The target was a YlxR family protein from a Deltaproteobacteria bacterium. Its site combined a histidine- and tyrosine-bearing loop with nearby helices and the C-terminal tail.

Target sequence: MRRPNDKPQRTCIGCMGRDSKEHMMRIAANGDTLMLDEEGRMPGRGAYLHYHNRCITSFSHNKARELRSLKRKISPDERRKLAEMIHAWLASSAALE

Starting minibinder, 92 residues: NAARLAALLESDDKKLQTQVMVKAILKSPSGRELLRAQGDKEIEEALDAEGIEKKLKELFAKDFDRLSNRFMAVLFKDKDFRRDVAEVVKNQ

Folding the sequences together gives this model.
């Protein structure tokens, strides 16, 4: 199977910079719930966020009530819960020995 | 352990994070292979350098956000690297 030379680019919802999808986490909706798409297999639109803390923090503290890449509203509480879930996921993954 | 890794990732202590990340890269052949696969020329040159540790520390100092993101991307996707990182954190 031949790999394309171009890697898909997306805008990070933390820093608003463009980067390859492979450098970022994917967030997708399951109905009304925003979830971390660990496998990249959830259908529908995705929002992308860099892994490093500066971008997670910027996303968590952003005051915008829309998440435009997913064409949906997002509350400050939902932003905080997503940021907490991401950090918890990374911490729990490191404990899987 | 997991609690120590979470605290490190949330701390903004770039010097400590750099020390841990560099140690983990040096310890983990799978981590180095996956970092190379990302296609970042500066990382590839550092991994091939005679003084790998020094070169990696210089890259982290130059562009911490980019290097830490590359590290975290591999950590997020590779169980073997997560295990190696956890061991480095445990021994700190």
């Amino acid at each position: 199977m031949r790999r394309p030379n171009d890697k898909p680019q997306r805008t990070c919802i933390g820093c608003m910079g463009r980067d390859s999808k492979e450098h970022m986490m994917r967030i997708a909706a399951n109905g009304d719930t925003l979830m971390l798409d660990e496998e990249g297999r959830m259908p529908g639109r995705g929002a992308y966020l860099h892994y490093h803390n500066r971008c997670i923090t910027s996303f968590s503290h952003n005051k915008a009530r829309e998440l435009r890449s997913l064409k949906r509203k997002i509350s400050p509480d939902e932003r905080r819960k997503l940021a907490e879930m991401i950090h918890a996921w990374l911490a729990s993954s490191a404990a899987l020995e | 352990n997991a609690a120590r890794l979470a605290a490190l990732l949330e701390s903004d202590d770039k010097k400590l994070q750099t020390q841990v990340m560099v140690k983990a890269i040096l310890k983990s052949p799978s981590g180095r292979e996956l970092l190379r696969a990302q296609g970042d020329k500066e990382i590839e040159e550092a991994l091939d350098a005679e003084g790998i540790e020094k070169k990696l520390k210089e890259l982290f100092a130059k562009d911490f956000d980019r290097l830490s993101n590359r590290f975290m991307a591999v950590l997020f996707k590779d169980k073997d690297f997560r295990r190696d990182v956890a061991e480095v954190v445990k021994n700190q």

All structures and binding effects here were computed, and none was checked experimentally. The binder initially laid helix 6 against target His50, Tyr51 and His52, with helices 1 and 7 near the target's C-terminus. Each trial mutated the current lead, meaning the best binder so far.

## Trial 1: N69S

Binder Asn69, on helix 6, hydrogen-bonded to the target backbone at His23, Tyr51 and His52. N69S was predicted to make the design bind worse. No reliable pose emerged; serine was probably too short to bridge those groups.

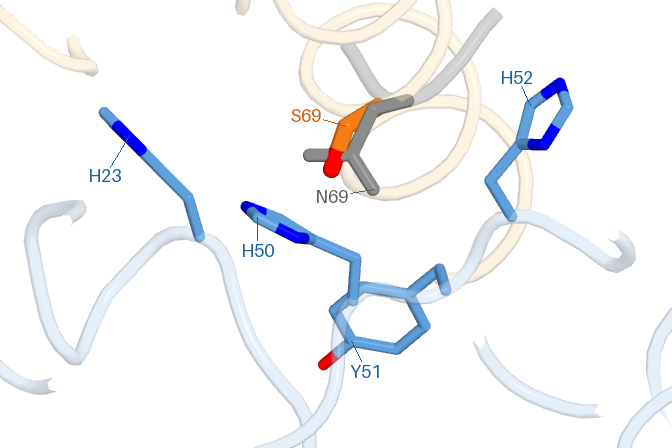
N69S, old side chain gray and new orange, with target His23, His50, Tyr51 and His52 in blue. These views use one predicted model apiece and draw its polar contacts as dashes; a bond that most other predictions lack is treated as absent in the text.

## Trial 2: A6S/E10Q/N69D/R82Q

Besides Asn69, this changed Ala6 and Glu10, which grazed the target, and Arg82, which bonded to target Ser93's backbone. Predicted binding was about unchanged. Asp69 lost the backbone bonds and sat near like-charged target Asp19, but formed a salt bridge with target Arg54, which may have compensated.

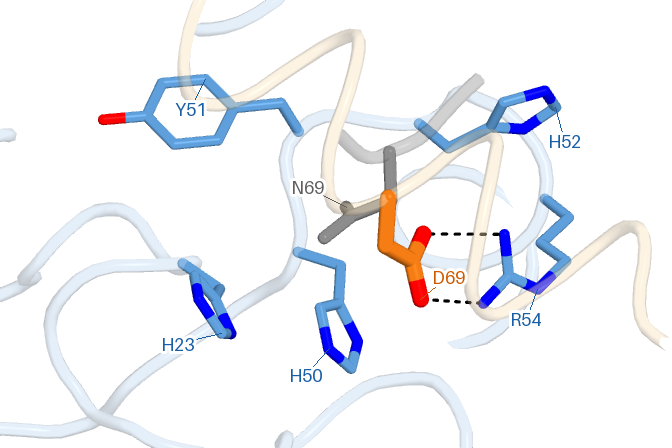
N69D with target His23, His50, Tyr51, His52 and Arg54.

## Trial 3: A2I/K77E

Binder Ala2 rested on target Ala91 and Ala95, while Lys77 brushed target Glu22. Per the model, the pair probably lowered affinity. Without a dependable pose, repulsion between Glu77 and target Glu22 was only a guess.

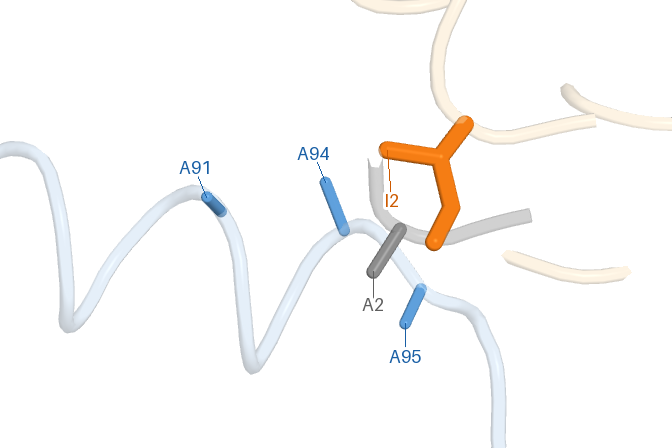
A2I with target Ala91, Ala94 and Ala95.

## Trial 4: D12L/N69F/F76K/A86Y

Binder Asp12 and Ala86 made little contact, but Asn69 held the target backbone and Phe76 nestled among target Met25, Tyr51, Trp89 and Leu90. For modeled binding, the set was harmful. No convincing complex formed. Losing polar bonds and putting charge into a hydrophobic patch were both plausible causes.

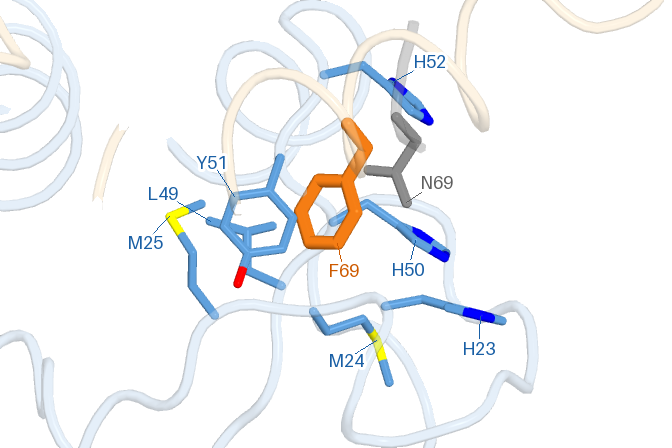
N69F overlaid on the lead's pose, near target His23, His50, Tyr51 and His52.

## Trial 5: A2E/L9I

On binder helix 1, Ala2 touched target Ala91 and Ala95, and Leu9 skimmed target Asn53 and Leu90. The mutant was expected to bind much as before. Glu2 still met target Ala95 and Ile9 stayed marginal, suggesting a tolerant edge.

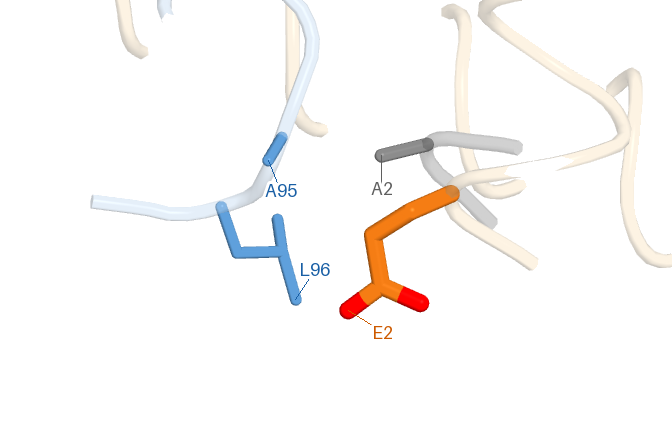
A2E near target Ala95 and Leu96, with the old binder overlaid on the new pose.

## Trial 6: N69M/R82W

Binder Asn69 and Arg82 both hydrogen-bonded to the target backbone. Computed binding weakened relative to the current lead. The pose was uncertain; methionine presumably could not replace the amide's bonds, though tryptophan's bulk may also have mattered.

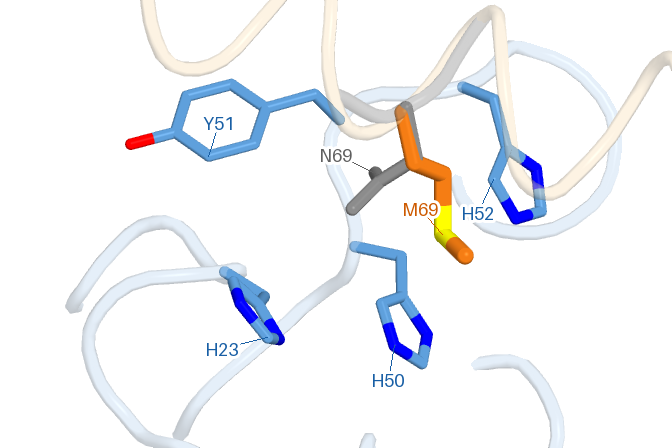
N69M overlaid on the lead's pose, with target His23, His50, Tyr51 and His52.

## Trial 7: A2N

Binder Ala2, against target Ala91 and Ala95, now changed alone. According to the model, A2N probably did not alter affinity. Asn2 kept target Ala95, consistent with an exposed position that accepted polar groups.

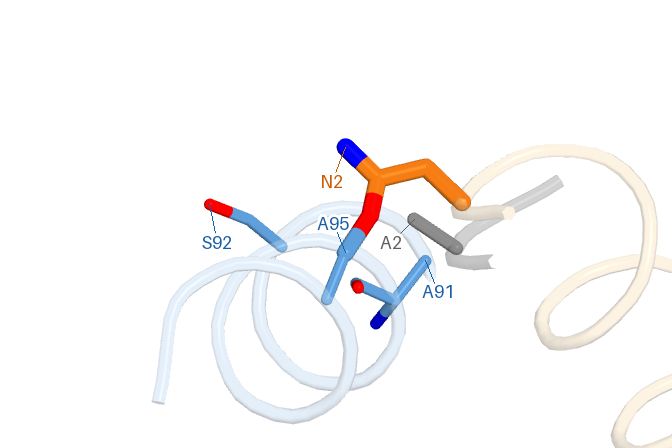
A2N with target Ala91, Ser92 and Ala95.

## Trial 8: L5M

Binder Leu5 leaned on target Ala94. For predicted binding, L5M was inconsequential. Met5 also reached target Ala91, but this shallow hydrophobic contact apparently added little.

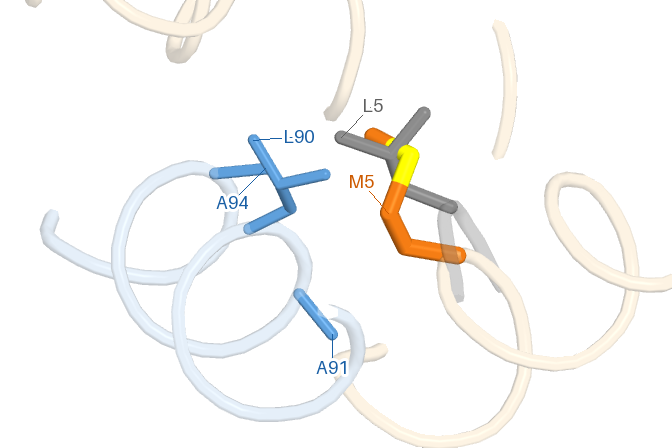
L5M with target Leu90, Ala91 and Ala94.

## Trial 9: E10Q/A73S

Binder Glu10 grazed target Asn53 and His87, and Ala73 sat against target Tyr51. The pair was predicted to make the design bind better, and it became the current lead. Gln10 settled on target His87, Ser73 kept target Tyr51, and binder Lys77 gained a hydrogen bond to target Glu22's backbone. Either mutation might have improved the seating.

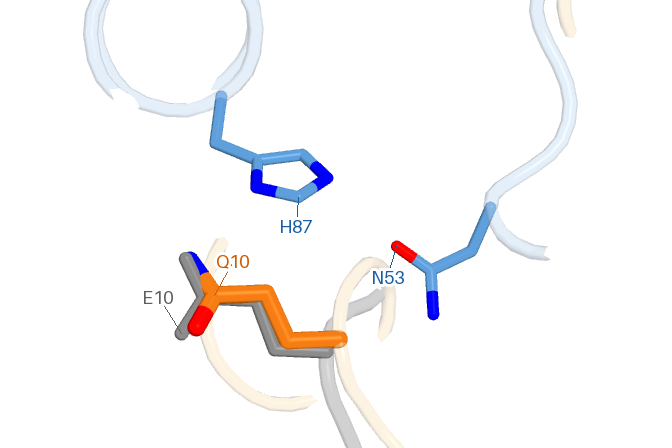
E10Q with target Asn53 and His87.

## Trial 10: E44K

Binder Glu44, on helix 4, formed a salt bridge with target Arg2. The computed result was about level with the current lead. Lys44 made no lasting contact, so that outlying bridge seemed dispensable.

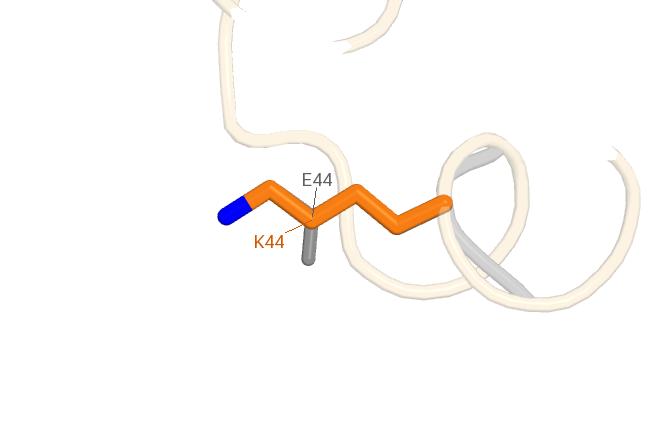
E44K with the old binder overlaid on the new pose and no target residue close enough to draw.

## Trial 11: E44N/N69Q/K77N/R82V

Binder Glu44 paired with target Arg2, while binder Asn69, Lys77 and Arg82 bonded to the target backbone. Per the model, affinity probably fell sharply. No trustworthy pose remained, perhaps because several polar anchors changed together.

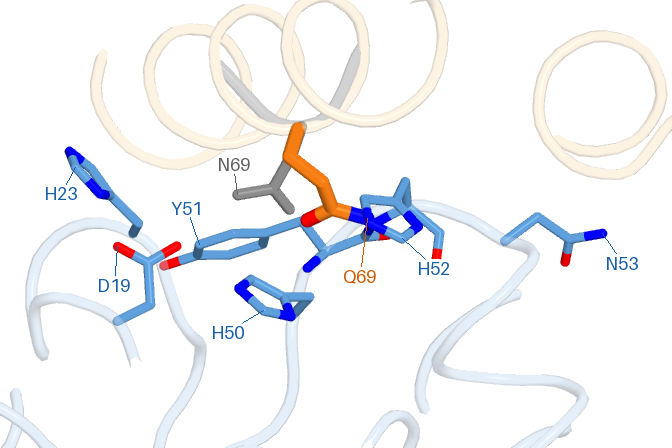
N69Q overlaid on the lead's pose, near target His23, His50, Tyr51 and His52.

## Trial 12: L9S/E44Q/F76M/R83Q

Binder Leu9 touched target Leu90, Glu44 target Arg2, and Phe76 target Tyr51, Trp89 and Leu90; Arg83 had no regular partner. The combination hurt predicted binding. The pose shifted, with Met76 still on the same patch but Ser9 off target Leu90. Poorer hydrophobic packing was a possible cause.

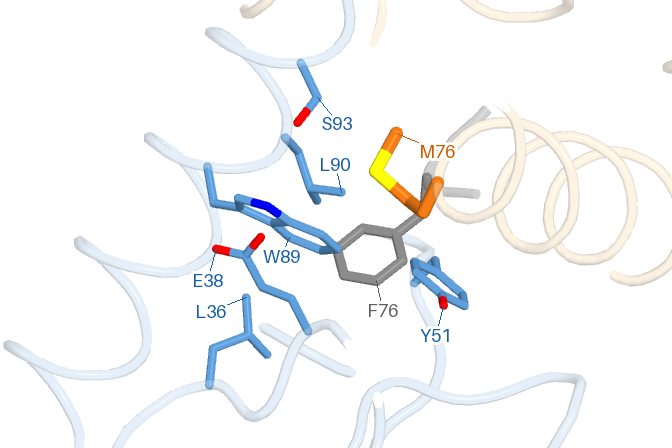
F76M with target Tyr51, Trp89, Leu90 and Ser93.

## Trial 13: G39L/A86L

Binder Gly39, in a loop, brushed target Arg2, and Ala86 brushed target Ala94. The mutant was predicted to bind far worse. It could not be placed reliably, and those faint contacts did not explain why; loop strain or crowding was possible.

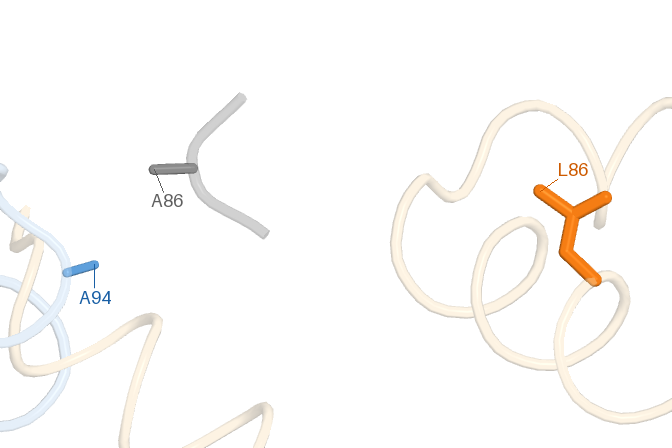
A86L overlaid on the lead's pose, beside target Ala94.

## Trial 14: F64Y

Binder Phe64, on helix 6, had no consistent target contact. Modeled binding improved, and F64Y joined the current lead. Tyr64 only grazed target Arg54, but the binder shifted: its Asp65 backbone and Ser68 now hydrogen-bonded to that arginine, and its Asn69 to target His50. The benefit probably came from this rearrangement, despite lost helix 1 contacts.

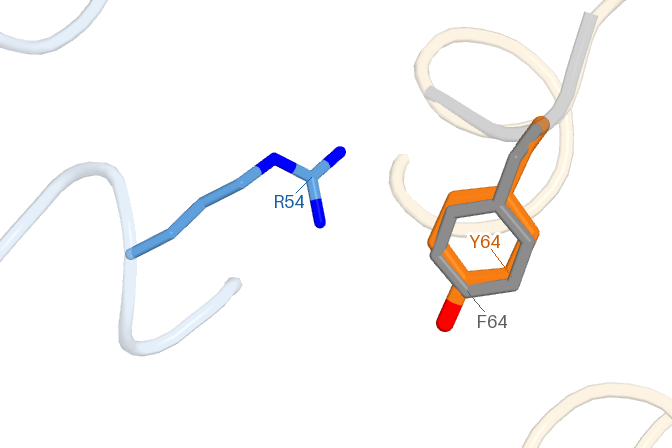
F64Y near target Arg54, with the old binder overlaid on the new pose.

## Trial 15: L9Q/R70Y/F76E/R82Y

Binder Leu9 and Arg82 were now marginal, but Arg70 engaged target Asp19 and His23, and Phe76 covered target Tyr51 and Leu90. The model indicated a large drop in affinity. No credible pose emerged. Burying glutamate or losing Arg70's salt bridge could each have contributed.

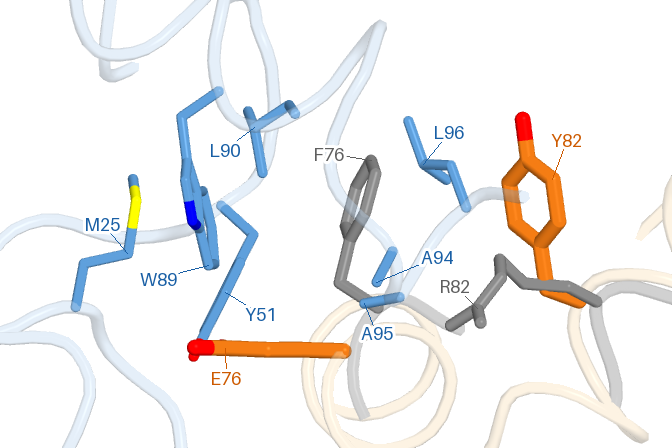
F76E/R82Y overlaid on the lead's pose, near target Met25, Tyr51, Trp89, Leu90 and Ala94.

## Trial 16: N69H/M72R

Binder Asn69 bonded to target His50 and Arg54, and Met72 lay across target Tyr51 and His52. For computed binding, the pair was detrimental. Both replacements still touched that loop, but hydrogen bonds from binder positions 65, 68 and 69 disappeared, suggesting a disrupted network around target Arg54.

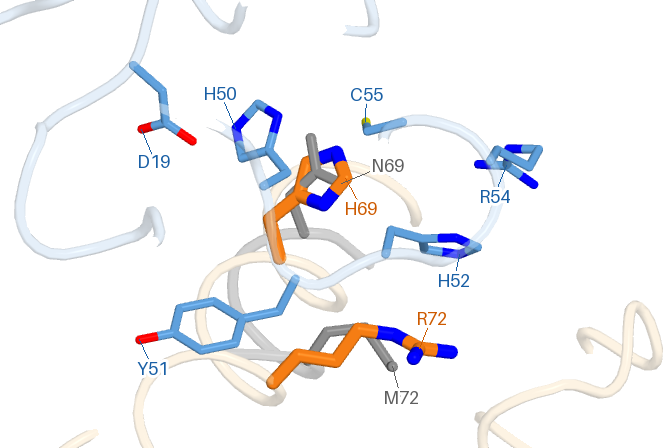
N69H/M72R with target His50, Tyr51, His52 and Arg54.

## Trial 17: L8F/K14E/L75F/V88A

None of binder Leu8, Lys14, Leu75 or Val88 consistently touched the target. The set was predicted to make the design bind far better, and was carried forward. Of the new residues only Phe75 made steady contact, joining binder Arg82 on target Ala94. That packing may have helped, as might changes within the binder, but no mutation was tested alone.

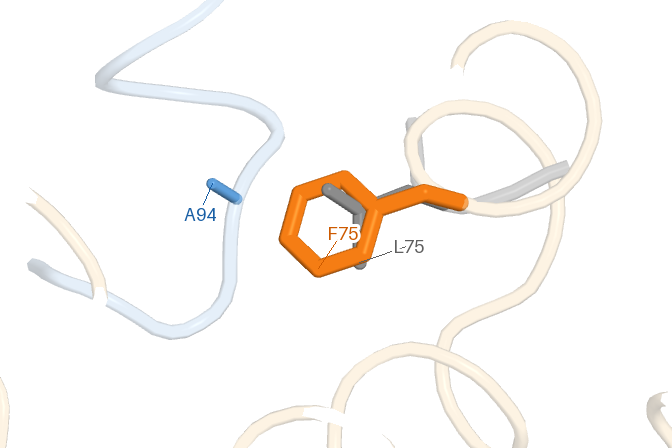
L75F with target Ala94.

## Trial 18: L34A/S68M

Binder Leu34 had no lasting target contact, whereas Ser68 hydrogen-bonded to target Arg54. Predicted binding weakened relative to the current lead. Met68 lay on target His52 in a shifted pose that also lost hydrogen bonds from binder Gln17, Asp65 and Asn69. Those losses apparently outweighed new contacts, though L34A may have contributed.

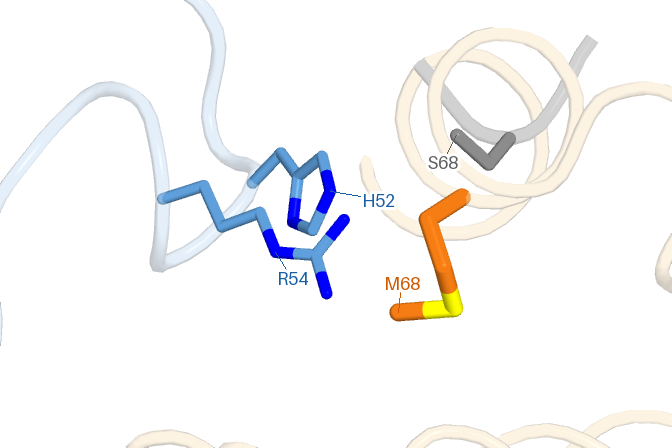
S68M with target His52 and Arg54.

## What the predictions favored

The best design came from trial 17 and carried L8F/E10Q/K14E/F64Y/A73S/L75F/V88A. Its interface was confidently modeled, and its predicted binding was far better than the start's.

Final sequence: NAARLAAFLQSDDEKLQTQVMVKAILKSPSGRELLRAQGDKEIEEALDAEGIEKKLKELFAKDYDRLSNRFMSVFFKDKDFRRDVAEAVKNQ

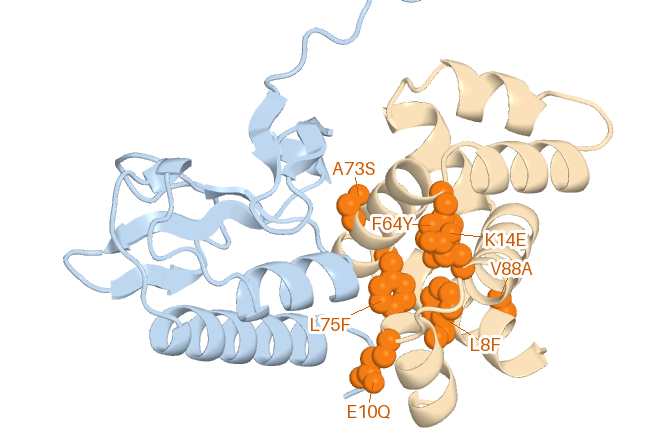
The final complex, target pale blue and binder pale orange, with mutated side chains as orange spheres.

The predictions favored an interface carried by binder helix 6. Its polar half used Asp65, Ser68 and Asn69 to engage target Arg54 and His50, with Arg70 on target His23. Position 69 suited a compact hydrogen-bonding group: only the variant with aspartate kept pace with asparagine.

The other half favored hydrophobic packing, with Met72 and aromatic Phe76 on target Tyr51, Phe76 also on target Leu90, Phe75 on target Ala94, and a small residue at 73. Long, basic Lys77 and Arg82 reached the target backbone at Glu22 and Ser93.

Binder positions 2, 5 and 44 tolerated some change. The predictions argued against serine at 69 and, on the evidence of combined mutations only, against larger residues at 39, 68, 69 or 86 and charge at 72 or 76.